# An antibody Fv against an acyl carrier protein

The starting design was an antibody Fv modelled against an acyl carrier protein from Sandarakinorhabdus. It sat mainly over one target loop, with the light chain at one end and the heavy chain at the other. All structures and binding outcomes here are computer predictions, with nothing measured.

Target sequence: MTLIDQIRDVFLTELGIPEEEFAPTLAYGAIPEWDSASHMVIVTALEERFGIMFESDELVELSTVARIEEALKAKGVEDGGAA

Starting design: VH: EVQLVQSGPELKKPGASVKVSCKASGYTDTKYIMNWVRQAPGQGLEWMGWIIVIPGPPTYADDFKGRFVFSLDTSVSTAYLQISSLKAEDTAVYYCERVRGYSNWGQGTLVTVSS VL: DIQVTQSPSSLSASVGDRVTITCITSTDVGKVVNWYQQKPGKVPKLLISGASTLQPGVPSRFSGSGSGTDFTLTISSLQPEDVATYYCLQAYYLPLTFGQGTKVEIK

The two are predicted to dock like this:
Amino acid sequence: MTLIDQIRDVFLTELGIPEEEFAPTLAYGAIPEWDSASHMVIVTALEERFGIMFESDELVELSTVARIEEALKAKGVEDGGAA
Amino acid sequence: EVQLVQSGPELKKPGASVKVSCKASGYTDTKYIMNWVRQAPGQGLEWMGWIIVIPGPPTYADDFKGRFVFSLDTSVSTAYLQISSLKAEDTAVYYCERVRGYSNWGQGTLVTVSS
Amino acid sequence: DIQVTQSPSSLSASVGDRVTITCITSTDVGKVVNWYQQKPGKVPKLLISGASTLQPGVPSRFSGSGSGTDFTLTISSLQPEDVATYYCLQAYYLPLTFGQGTKVEIK
């Protein structure tokens, strides 16, 4: 299961959106389901799932799925398909 | 109903700068994406990049890294595109597009760069 | 960057004809493809999002289909007001990339 697939699981579960609304380009504010309240829910779910903590100055930079993936990789979260 | 009104046409000399504005009016959500799209005369649409209302760096397509700068002033619901060191090849119509579930386009701003 | 190829580049058809425009992406983009209409001298307008979702106010003669790499916009019965250039956009990966456009004219 790749990192992007695990991020997808969090988004689909926490936001209740259909799969076609999820892409690496999905951005905060682009859909009503991803707003300020649900942003913090997503962040918390990612922290729990991956056993990491985001710094407070990072939270505002987690504005797309792609940026979230980059931030997780920077914290040492492995791609499940990668060696 | 959201409307985007862009600043008027600009005629510039090579080497000058231009700042295009894109003001949202009507009943608007405070959270959205602003895309910038370029269309050179007789050519197709070209995605330049975007800026998201939440603070953070804008995203630029590779051809638009450097001389093109996106910014937002949320206090007046206005997005800006600044182009420095203008070249003749920058001659185009520049569109803003606001995305929040639904897509709204500005009317376009023609920037003409001519000696 | 993902290459997005539309075909045909232009077409000429009679009122009432069925028109089909295709969009092929260089990699799998799921269903995250939009279609835009730009009438002569006008601003672009979103017709279809997510490959097949018709936007409010768009006539039902417009439809979209596809997933993965192959996408189709269909006009079931071409009308005079449909004279425009049509663009597909893949919005799955950055940078977002438009197809080169398909110009539709009436014979």
């Amino acid at each position: 299961m790749t990192l992007i697939d695990q991020i997808r699981d969090v988004f689909l579960t926490e936001l209740g959106i259909p799969e076609e609304e999820f892409a690496p380009t999905l951005a905060y504010g682009a859909i009503p389901e991803w707003d300020s309240a649900s942003h913090m829910v997503i962040v918390t779910a990612l922290e729990e799932r991956f056993g990491i903590m985001f710094e407070s100055d990072e939270l505002v930079e987690l504005s797309t799925v792609a940026r979230i993936e980059e931030a997780l990789k920077a914290k040492g979260v492995e791609d499940g398909g990668a060696a | 109903e959201v409307q985007l009104v862009q600043s008027g046409p600009e005629l510039k000399k090579p080497g000058a700068s231009v700042k295009v504005s894109c003001k949202a009016s009507g009943y608007t959500d405070t959270k959205y994406i602003m895309n910038w799209v370029r269309q050179a005369p007789g050519q197709g649409l070209e995605w330049m990049g975007w800026i998201i209302v939440i603070p953070g760096p804008p995203t630029y397509a590779d051809d638009f890294k450097g001389r093109f700068v996106f910014s937002l002033d949320t206090s007046v619901s206005t997005a800006y595109l600044q182009i420095s060191s203008l070249k003749a090849e920058d001659t185009a119509v520049y569109y803003c597009e606001r995305v929040r579930g639904y897509s709204n386009w500005g009317q376009g701003t023609l920037v003409t760069v001519s000696s | 960057d993902i290459q997005v190829t539309q075909s045909p580049s232009s077409l000429s058809a009679s009122v009432g004809d069925r028109v089909t425009i295709t969009c092929i992406t260089s990699t799998d983009v799921g269903k995250v493809v939009n279609w835009y209409q730009q009438k002569p001298g006008k601003v672009p307008k979103l017709l279809i999002s997510g490959a097949s979702t018709l936007q409010p106010g768009v006539p039902s003669r417009f439809s979209g289909s596809g997933s993965g790499t192959d996408f189709t916009l269909t006009i079931s019965s071409l009308q005079p007001e449909d004279v425009a250039t049509y663009y597909c956009l893949q919005a799955y990966y950055l940078p977002l990339t438009f197809g080169q456009g398909t110009k539709v004219e009436i014979k």

Residues are numbered sequentially along each chain. Heavy-chain Lys31 and Ile54 rested on target Tyr28, while Ile33, Trp50 and Ile52 covered target Thr25, Ala27, Ala30 and Ser63. Heavy-chain Arg100 and Gly101 hydrogen-bonded to the backbone of target Gly29 and Ala30. Light-chain residues 91 to 94 lined target Ala23, Pro24 and Thr25, and light-chain Lys31 and Val32 met target Glu20 and Ala23. Each trial was compared with the baseline, the best design up to then.

## Trial 1

Changing heavy-chain Ile54 to Arg sharply reduced predicted binding. The isoleucine, in CDR-H2, had lain against target Tyr28. The variant could not be placed reliably, so there were no new contacts to explain the loss.

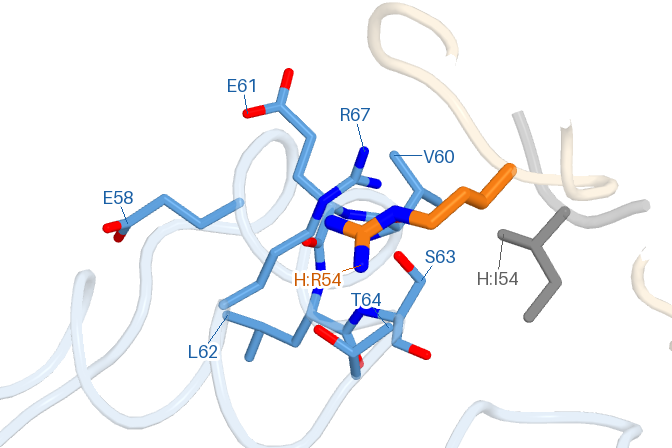
Heavy-chain Ile54 to Arg overlaid on the earlier pose near target Val60 and Ser63, with the old side chain gray, the new one orange and target residues blue. Here and below, any dashes link polar atoms that lie close in one sampled model; the text counts only contacts that most of the models share.

## Trial 2

Changing heavy-chain Lys31 to Asp greatly increased predicted affinity. Lysine had only leaned on target Tyr28, whereas aspartate kept that contact and added a hydrogen bond to it. Heavy-chain Trp50 also gained contact with target Ala27. A short hydrogen-bond acceptor probably suited this CDR-H1 site better than a long, flexible cation. Asp31 entered the baseline.

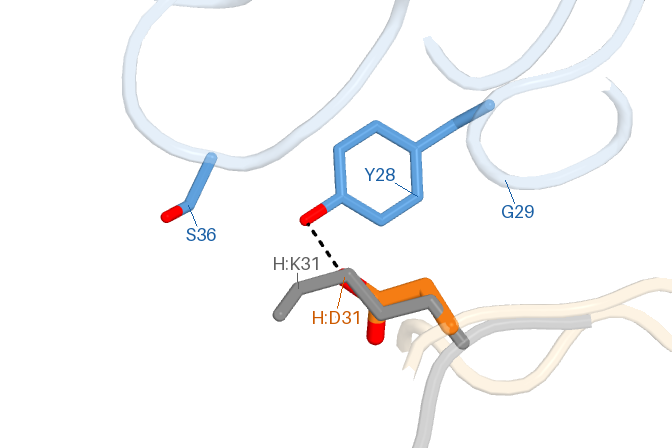
Heavy-chain Lys31 to Asp, with target Tyr28, Gly29 and Ser36.

## Trial 3

Heavy-chain Ile33 to Thr, with light-chain Thr53 to Gln and Tyr92 to Leu, lowered predicted affinity substantially. Ile33 had covered target Ala27 and Ala30, and Thr53 had grazed target Glu20. Tyr92 had rested on target Ala23 and Pro24, with a backbone hydrogen bond to Thr25. Weakening two nonpolar contacts may have been costly, but no dependable pose emerged to show it.

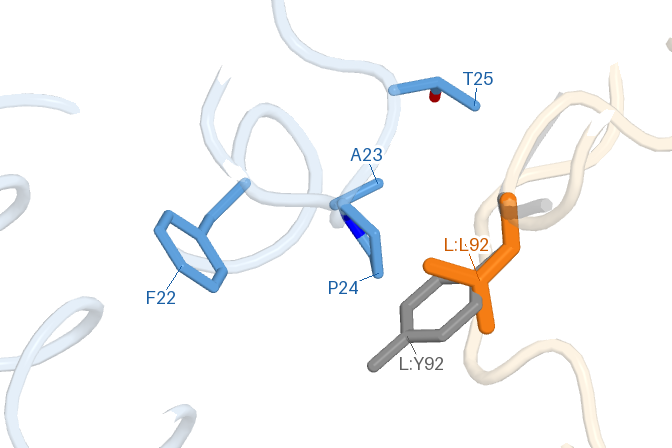
Light-chain Tyr92 to Leu overlaid on the earlier pose, with target Ala23, Pro24 and Thr25.

## Trial 4

With heavy-chain Val99 to Ile and light-chain Tyr92 to Pro, predicted binding was much reduced. Ile99 pressed on target Ala30, which valine had only brushed, and heavy-chain Arg100 gained a hydrogen bond to the target Ile31 backbone. Pro92, however, lost the packing on target Ala23 and Pro24 and the bond to Thr25, and heavy-chain Trp50 left target Ala27. Proline, which lacks the aromatic ring and constrains the backbone, was the likelier cause.

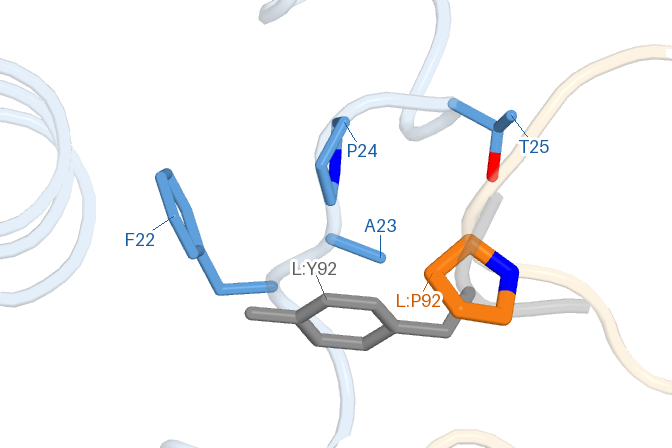
Light-chain Tyr92 to Pro, with target Ala23, Pro24 and Thr25.

## Trial 5

Heavy-chain Ile33 to Val and Pro55 to Phe together improved predicted binding. Val33 kept target Ala30 but gave up Ala27. Where proline had scarcely reached target Val60, phenylalanine lay across Tyr28, Val60, Leu62 and Ser63, and nearby heavy-chain Ile52 settled against target Tyr28 and Ser63. Covering this largely hydrophobic patch plausibly drove the gain, although neither change was tested alone. Both joined the baseline.

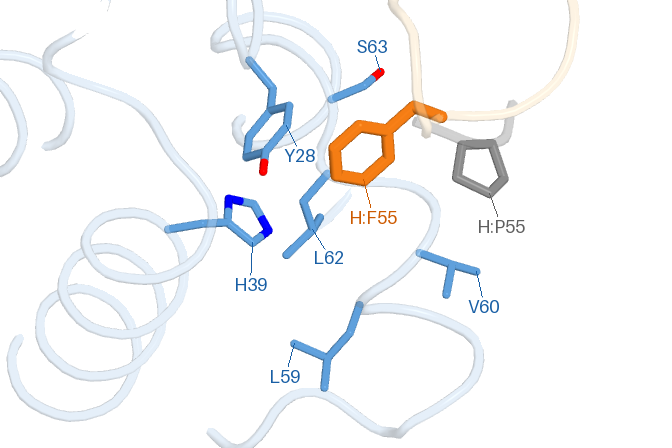
Heavy-chain Pro55 to Phe, with target Tyr28, Val60, Leu62 and Ser63.

## Trial 6

Predicted affinity decreased steeply with heavy-chain Val99 to Leu plus light-chain Gly50 to Arg and Tyr93 to Asn. Leu99 held target Ala30 as valine now did, and Arg50 formed a salt bridge with target Glu21 where glycine had only skimmed Glu20. But Asn93 lost the tyrosine's packing on target Pro24, and light-chain Val32 came off target Ala23. The new ion pair apparently could not make up for the lost nonpolar contact.

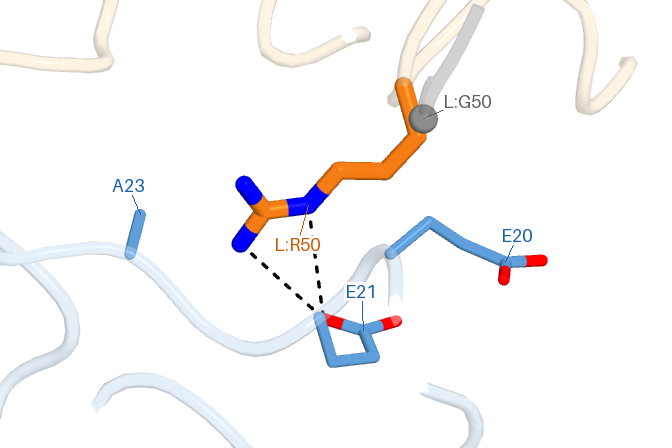
Light-chain Gly50 to Arg, with target Glu20, Glu21 and Ala23.

## Trial 7

Changing heavy-chain Tyr32 to Leu greatly reduced predicted binding. Both side chains made only glancing contact with target Tyr28 and Gly29, so the contacts did not explain the result. The tyrosine may have supported the shape of CDR-H1.

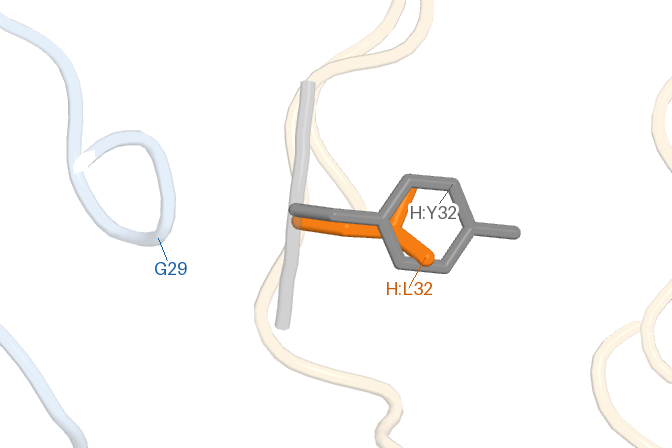
Heavy-chain Tyr32 to Leu, with target Gly29.

## Trial 8

Heavy-chain Asp31 to Leu, Tyr32 to Phe and Gly101 to Ile brought a large decrease in predicted affinity. Leu31 still lay on target Tyr28 but could not hydrogen-bond through its side chain, and Phe32, like the tyrosine, stayed peripheral. Ile101 met target Pro32 but lost glycine's backbone bond to Ala30. Heavy-chain Ile52 also left target Tyr28. Greasier side chains seemed a poor exchange for two hydrogen bonds.

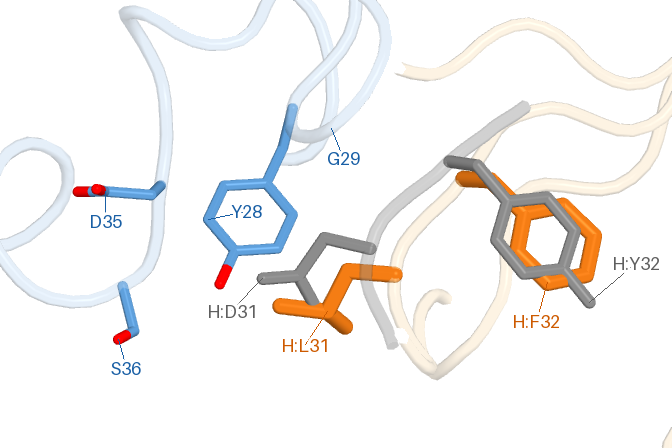
Heavy-chain Asp31 to Leu and Tyr32 to Phe, with target Tyr28, Gly29 and Ser36.

## Trial 9

Combining heavy-chain Asp31 to Tyr and Val33 to Ser with light-chain Tyr92 to Leu reduced predicted binding severely. The original residues had held target Tyr28, Ala30 and the stretch from Ala23 to Thr25, respectively, so both ends of the interface were altered at once. The variant's placement was too uncertain to apportion the loss.

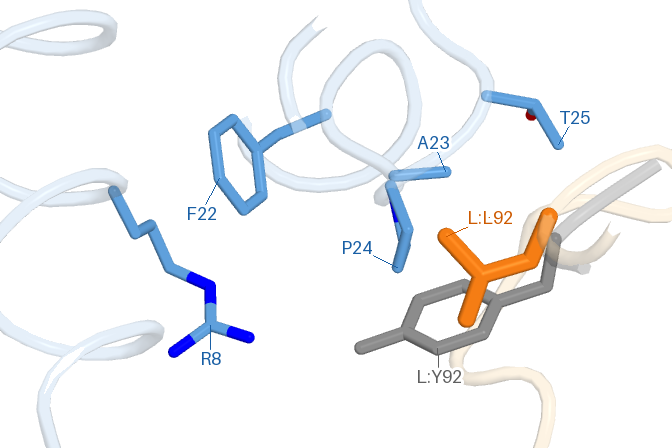
Light-chain Tyr92 to Leu overlaid on the earlier pose, with target Phe22 through Thr25.

## Trial 10

When light-chain Tyr92 to Met was paired with Tyr93 to Met, predicted affinity decreased. The Fv shifted on the target. Met92 reached target Glu21, Phe22, Ala23 and Leu26 and kept a backbone bond to Thr25, while Met93 moved onto Thr25, so neither covered Pro24 any longer.

In the heavy chain, Asp31 traded its packing on target Tyr28 for Ser36, Trp50 slid from target Thr25 to Gly29 and Ala30, and Val33 lost Ala30. The flexible methionines probably held the Fv in register less well than the rings had.

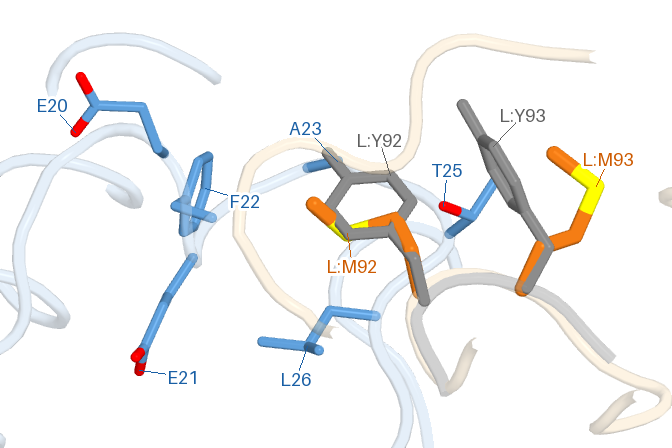
Light-chain Tyr92 to Met and Tyr93 to Met, with the old binder overlaid on the new pose beside target Glu21, Phe22, Ala23, Thr25 and Leu26.

## Trial 11

Heavy-chain Val33 to Ile with Phe55 to Leu reduced predicted binding. Ile33 recovered target Ala27 alongside Ala30. Leu55 kept target Tyr28, Val60 and Ser63 but fell short of Leu62. This suggested that the broader aromatic surface at 55 was worth more than an extra methyl group at 33.

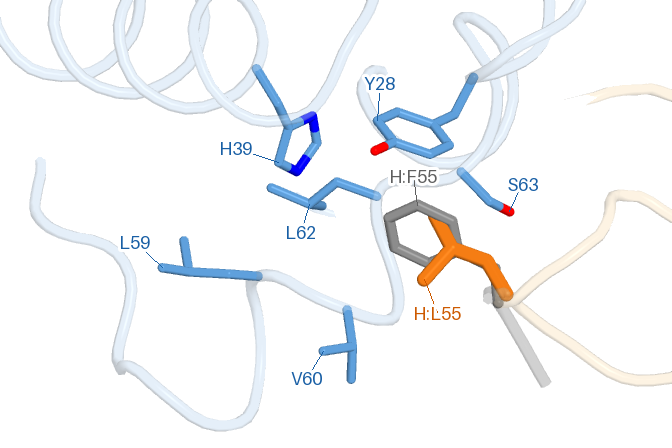
Heavy-chain Phe55 to Leu, with target Tyr28, Val60, Leu62 and Ser63.

## Trial 12

Predicted affinity fell markedly with heavy-chain Ile52 to Ser and Arg100 to Ser. Ile52 had bridged target Ala27, Tyr28 and Ser63, and Arg100 had by now come to rest on target Pro32. Both serines made only faint contact, and heavy-chain Phe55 lost target Leu62. They were probably too small to fill the vacated space.

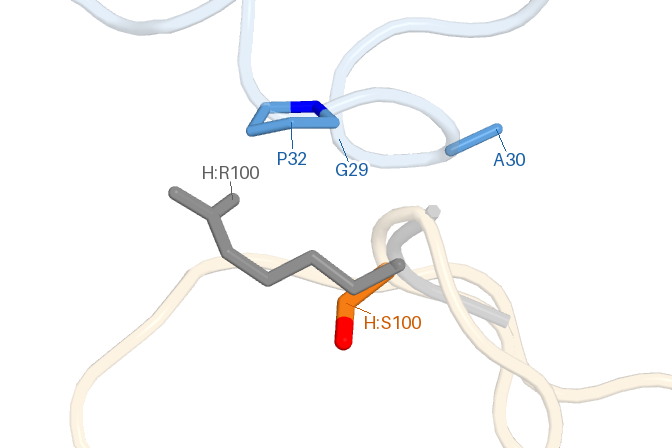
Heavy-chain Arg100 to Ser, with target Gly29, Ala30 and Pro32.

## Trial 13

Heavy-chain Ile54 to Arg and Pro57 to Ile, with light-chain Ala91 to Lys, increased predicted affinity. Arg54 lay on target Tyr28 as isoleucine had. Ile57 brushed target Val60, Ser63 and Arg67, where proline had made no lasting contact. Lys91 preserved the backbone bond to target Thr25, while heavy-chain Phe55 lost target Leu62.

These contacts did not account for the gain. Added positive charge might have suited this acidic target, but no new salt bridge appeared, and Arg54 alone had fared badly in trial 1, so its effect seemed to depend on context. All three changes entered the baseline.

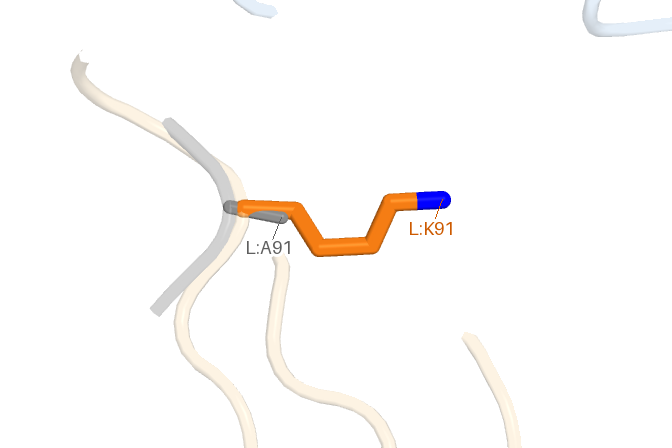
Light-chain Ala91 to Lys, with no target residue near enough to be drawn.

## Trial 14

Heavy-chain Asp31 to Gly with light-chain Thr53 to Leu left predicted binding greatly reduced. Leu53 made firmer contact with target Glu20 than threonine had, but Gly31 gave up both the hydrogen bond and the packing on target Tyr28. Losing that anchor probably outweighed a nonpolar contact with a charged residue at the rim.

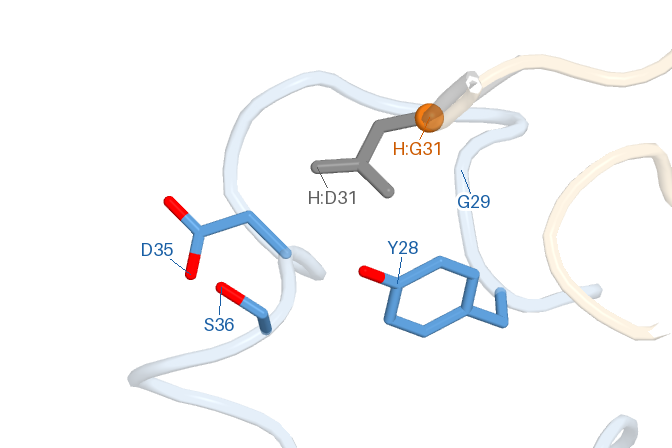
Heavy-chain Asp31 to Gly, with target Tyr28, Gly29 and Ser36.

## Trial 15

With heavy-chain Asp31 to Tyr and Gly101 to Leu, predicted affinity decreased sharply. Tyr31 lay against target Tyr28 and Ser36 without aspartate's hydrogen bond, and Leu101 exchanged the backbone bond to target Ala30 for contact with Pro32. Heavy-chain Ile52 and Val99 lost target Tyr28 and Ala30, respectively, suggesting that the added bulk had eased the heavy chain off the loop.

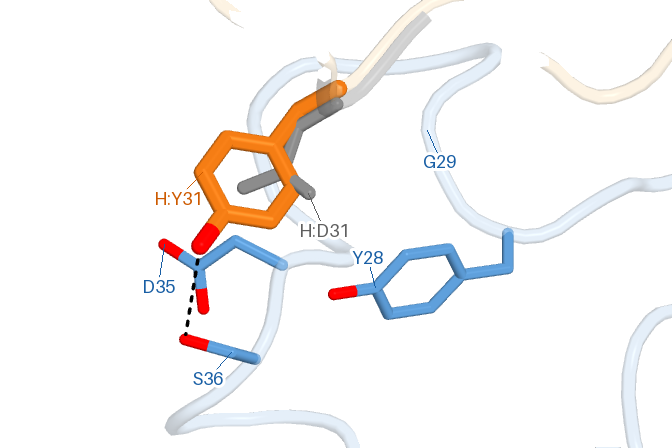
Heavy-chain Asp31 to Tyr, with target Tyr28, Asp35 and Ser36.

## Trial 16

Heavy-chain Ile52 to Val and Phe55 to Gln, with light-chain Tyr92 to Arg, caused a large reduction in predicted binding. Ile52 and Phe55 had together covered target Ala27, Tyr28, Val60 and Ser63, and Tyr92 had covered target Ala23 and Pro24. Smaller or more polar replacements probably suited these surfaces poorly, though the variant gave no trustworthy pose.

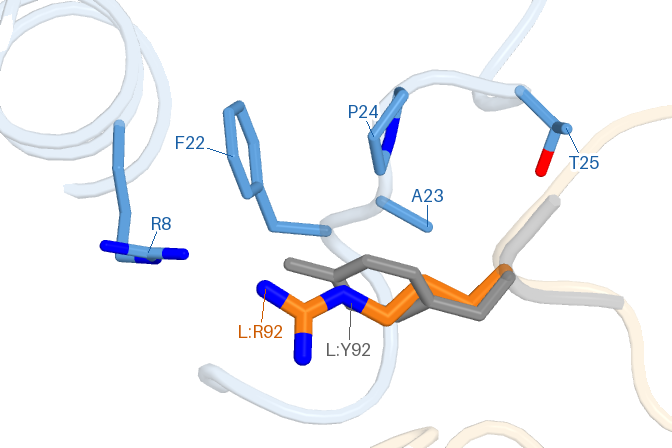
Light-chain Tyr92 to Arg overlaid on the earlier pose, with target Phe22 through Thr25.

## Trial 17

Changing heavy-chain Asp31 to Tyr alone greatly decreased predicted affinity. As in trial 15, the ring met target Tyr28 and Ser36, the hydrogen bond vanished, and heavy-chain Ile52 and Val99 lost their hold on target Tyr28 and Ala30. This change was therefore enough to produce those losses without Leu101.

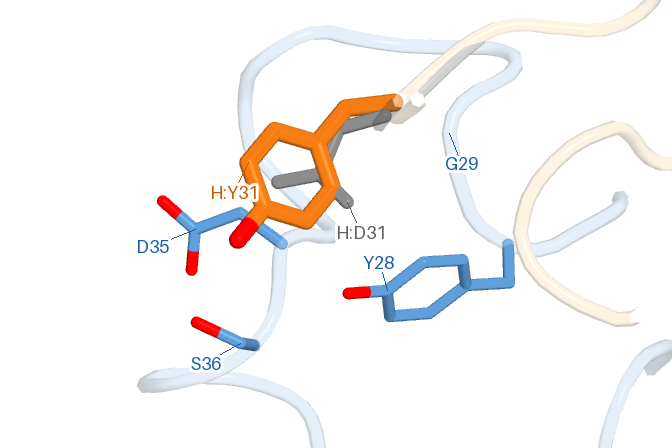
Heavy-chain Asp31 to Tyr, with target Tyr28, Gly29, Asp35 and Ser36.

## What the target wants from a binder

The best design came from trial 13, with a confidently modelled interface and predicted binding greatly improved over the start. It carried heavy-chain Asp31, Val33, Arg54, Phe55 and Ile57, and light-chain Lys91.

Final design: VH: EVQLVQSGPELKKPGASVKVSCKASGYTDTDYVMNWVRQAPGQGLEWMGWIIVRFGIPTYADDFKGRFVFSLDTSVSTAYLQISSLKAEDTAVYYCERVRGYSNWGQGTLVTVSS VL: DIQVTQSPSSLSASVGDRVTITCITSTDVGKVVNWYQQKPGKVPKLLISGASTLQPGVPSRFSGSGSGTDFTLTISSLQPEDVATYYCLQKYYLPLTFGQGTKVEIK

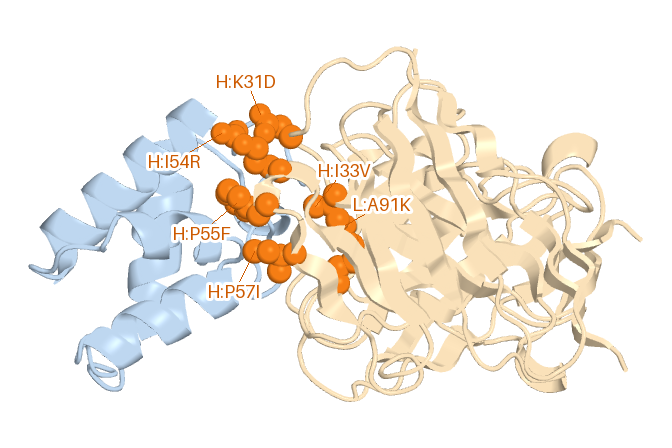
The final complex, with the target pale blue, the binder pale orange and side chains that differ from the start as orange spheres.

The predictions favor a binder that follows the target loop from Ala23 to Pro32 and surrounds Tyr28. The clearest preference is for aspartate at heavy-chain 31, hydrogen-bonded to target Tyr28. In the heavy chain they also favor Trp50 over target Thr25 and Ala27, Ile52 and an aromatic residue at 55 across target Tyr28, Val60 and Ser63, and a compact hydrophobe at 33 against target Ala30. Heavy-chain Tyr32 is worth keeping despite its slight contact.

On weaker evidence, from combined changes only, they favor heavy-chain Arg100 against target Pro32, heavy-chain Gly101 bonded to the target Ala30 backbone, and tyrosines at light-chain 92 and 93 beside target Ala23 and Pro24. Heavy-chain Arg54 and Ile57 and light-chain Lys91 are supported only as a set.

The predictions argue against small or polar replacements for the hydrophobic packing residues, bulk at heavy-chain 31 or 101, and giving up central contacts for new ones at target Glu20 or Glu21.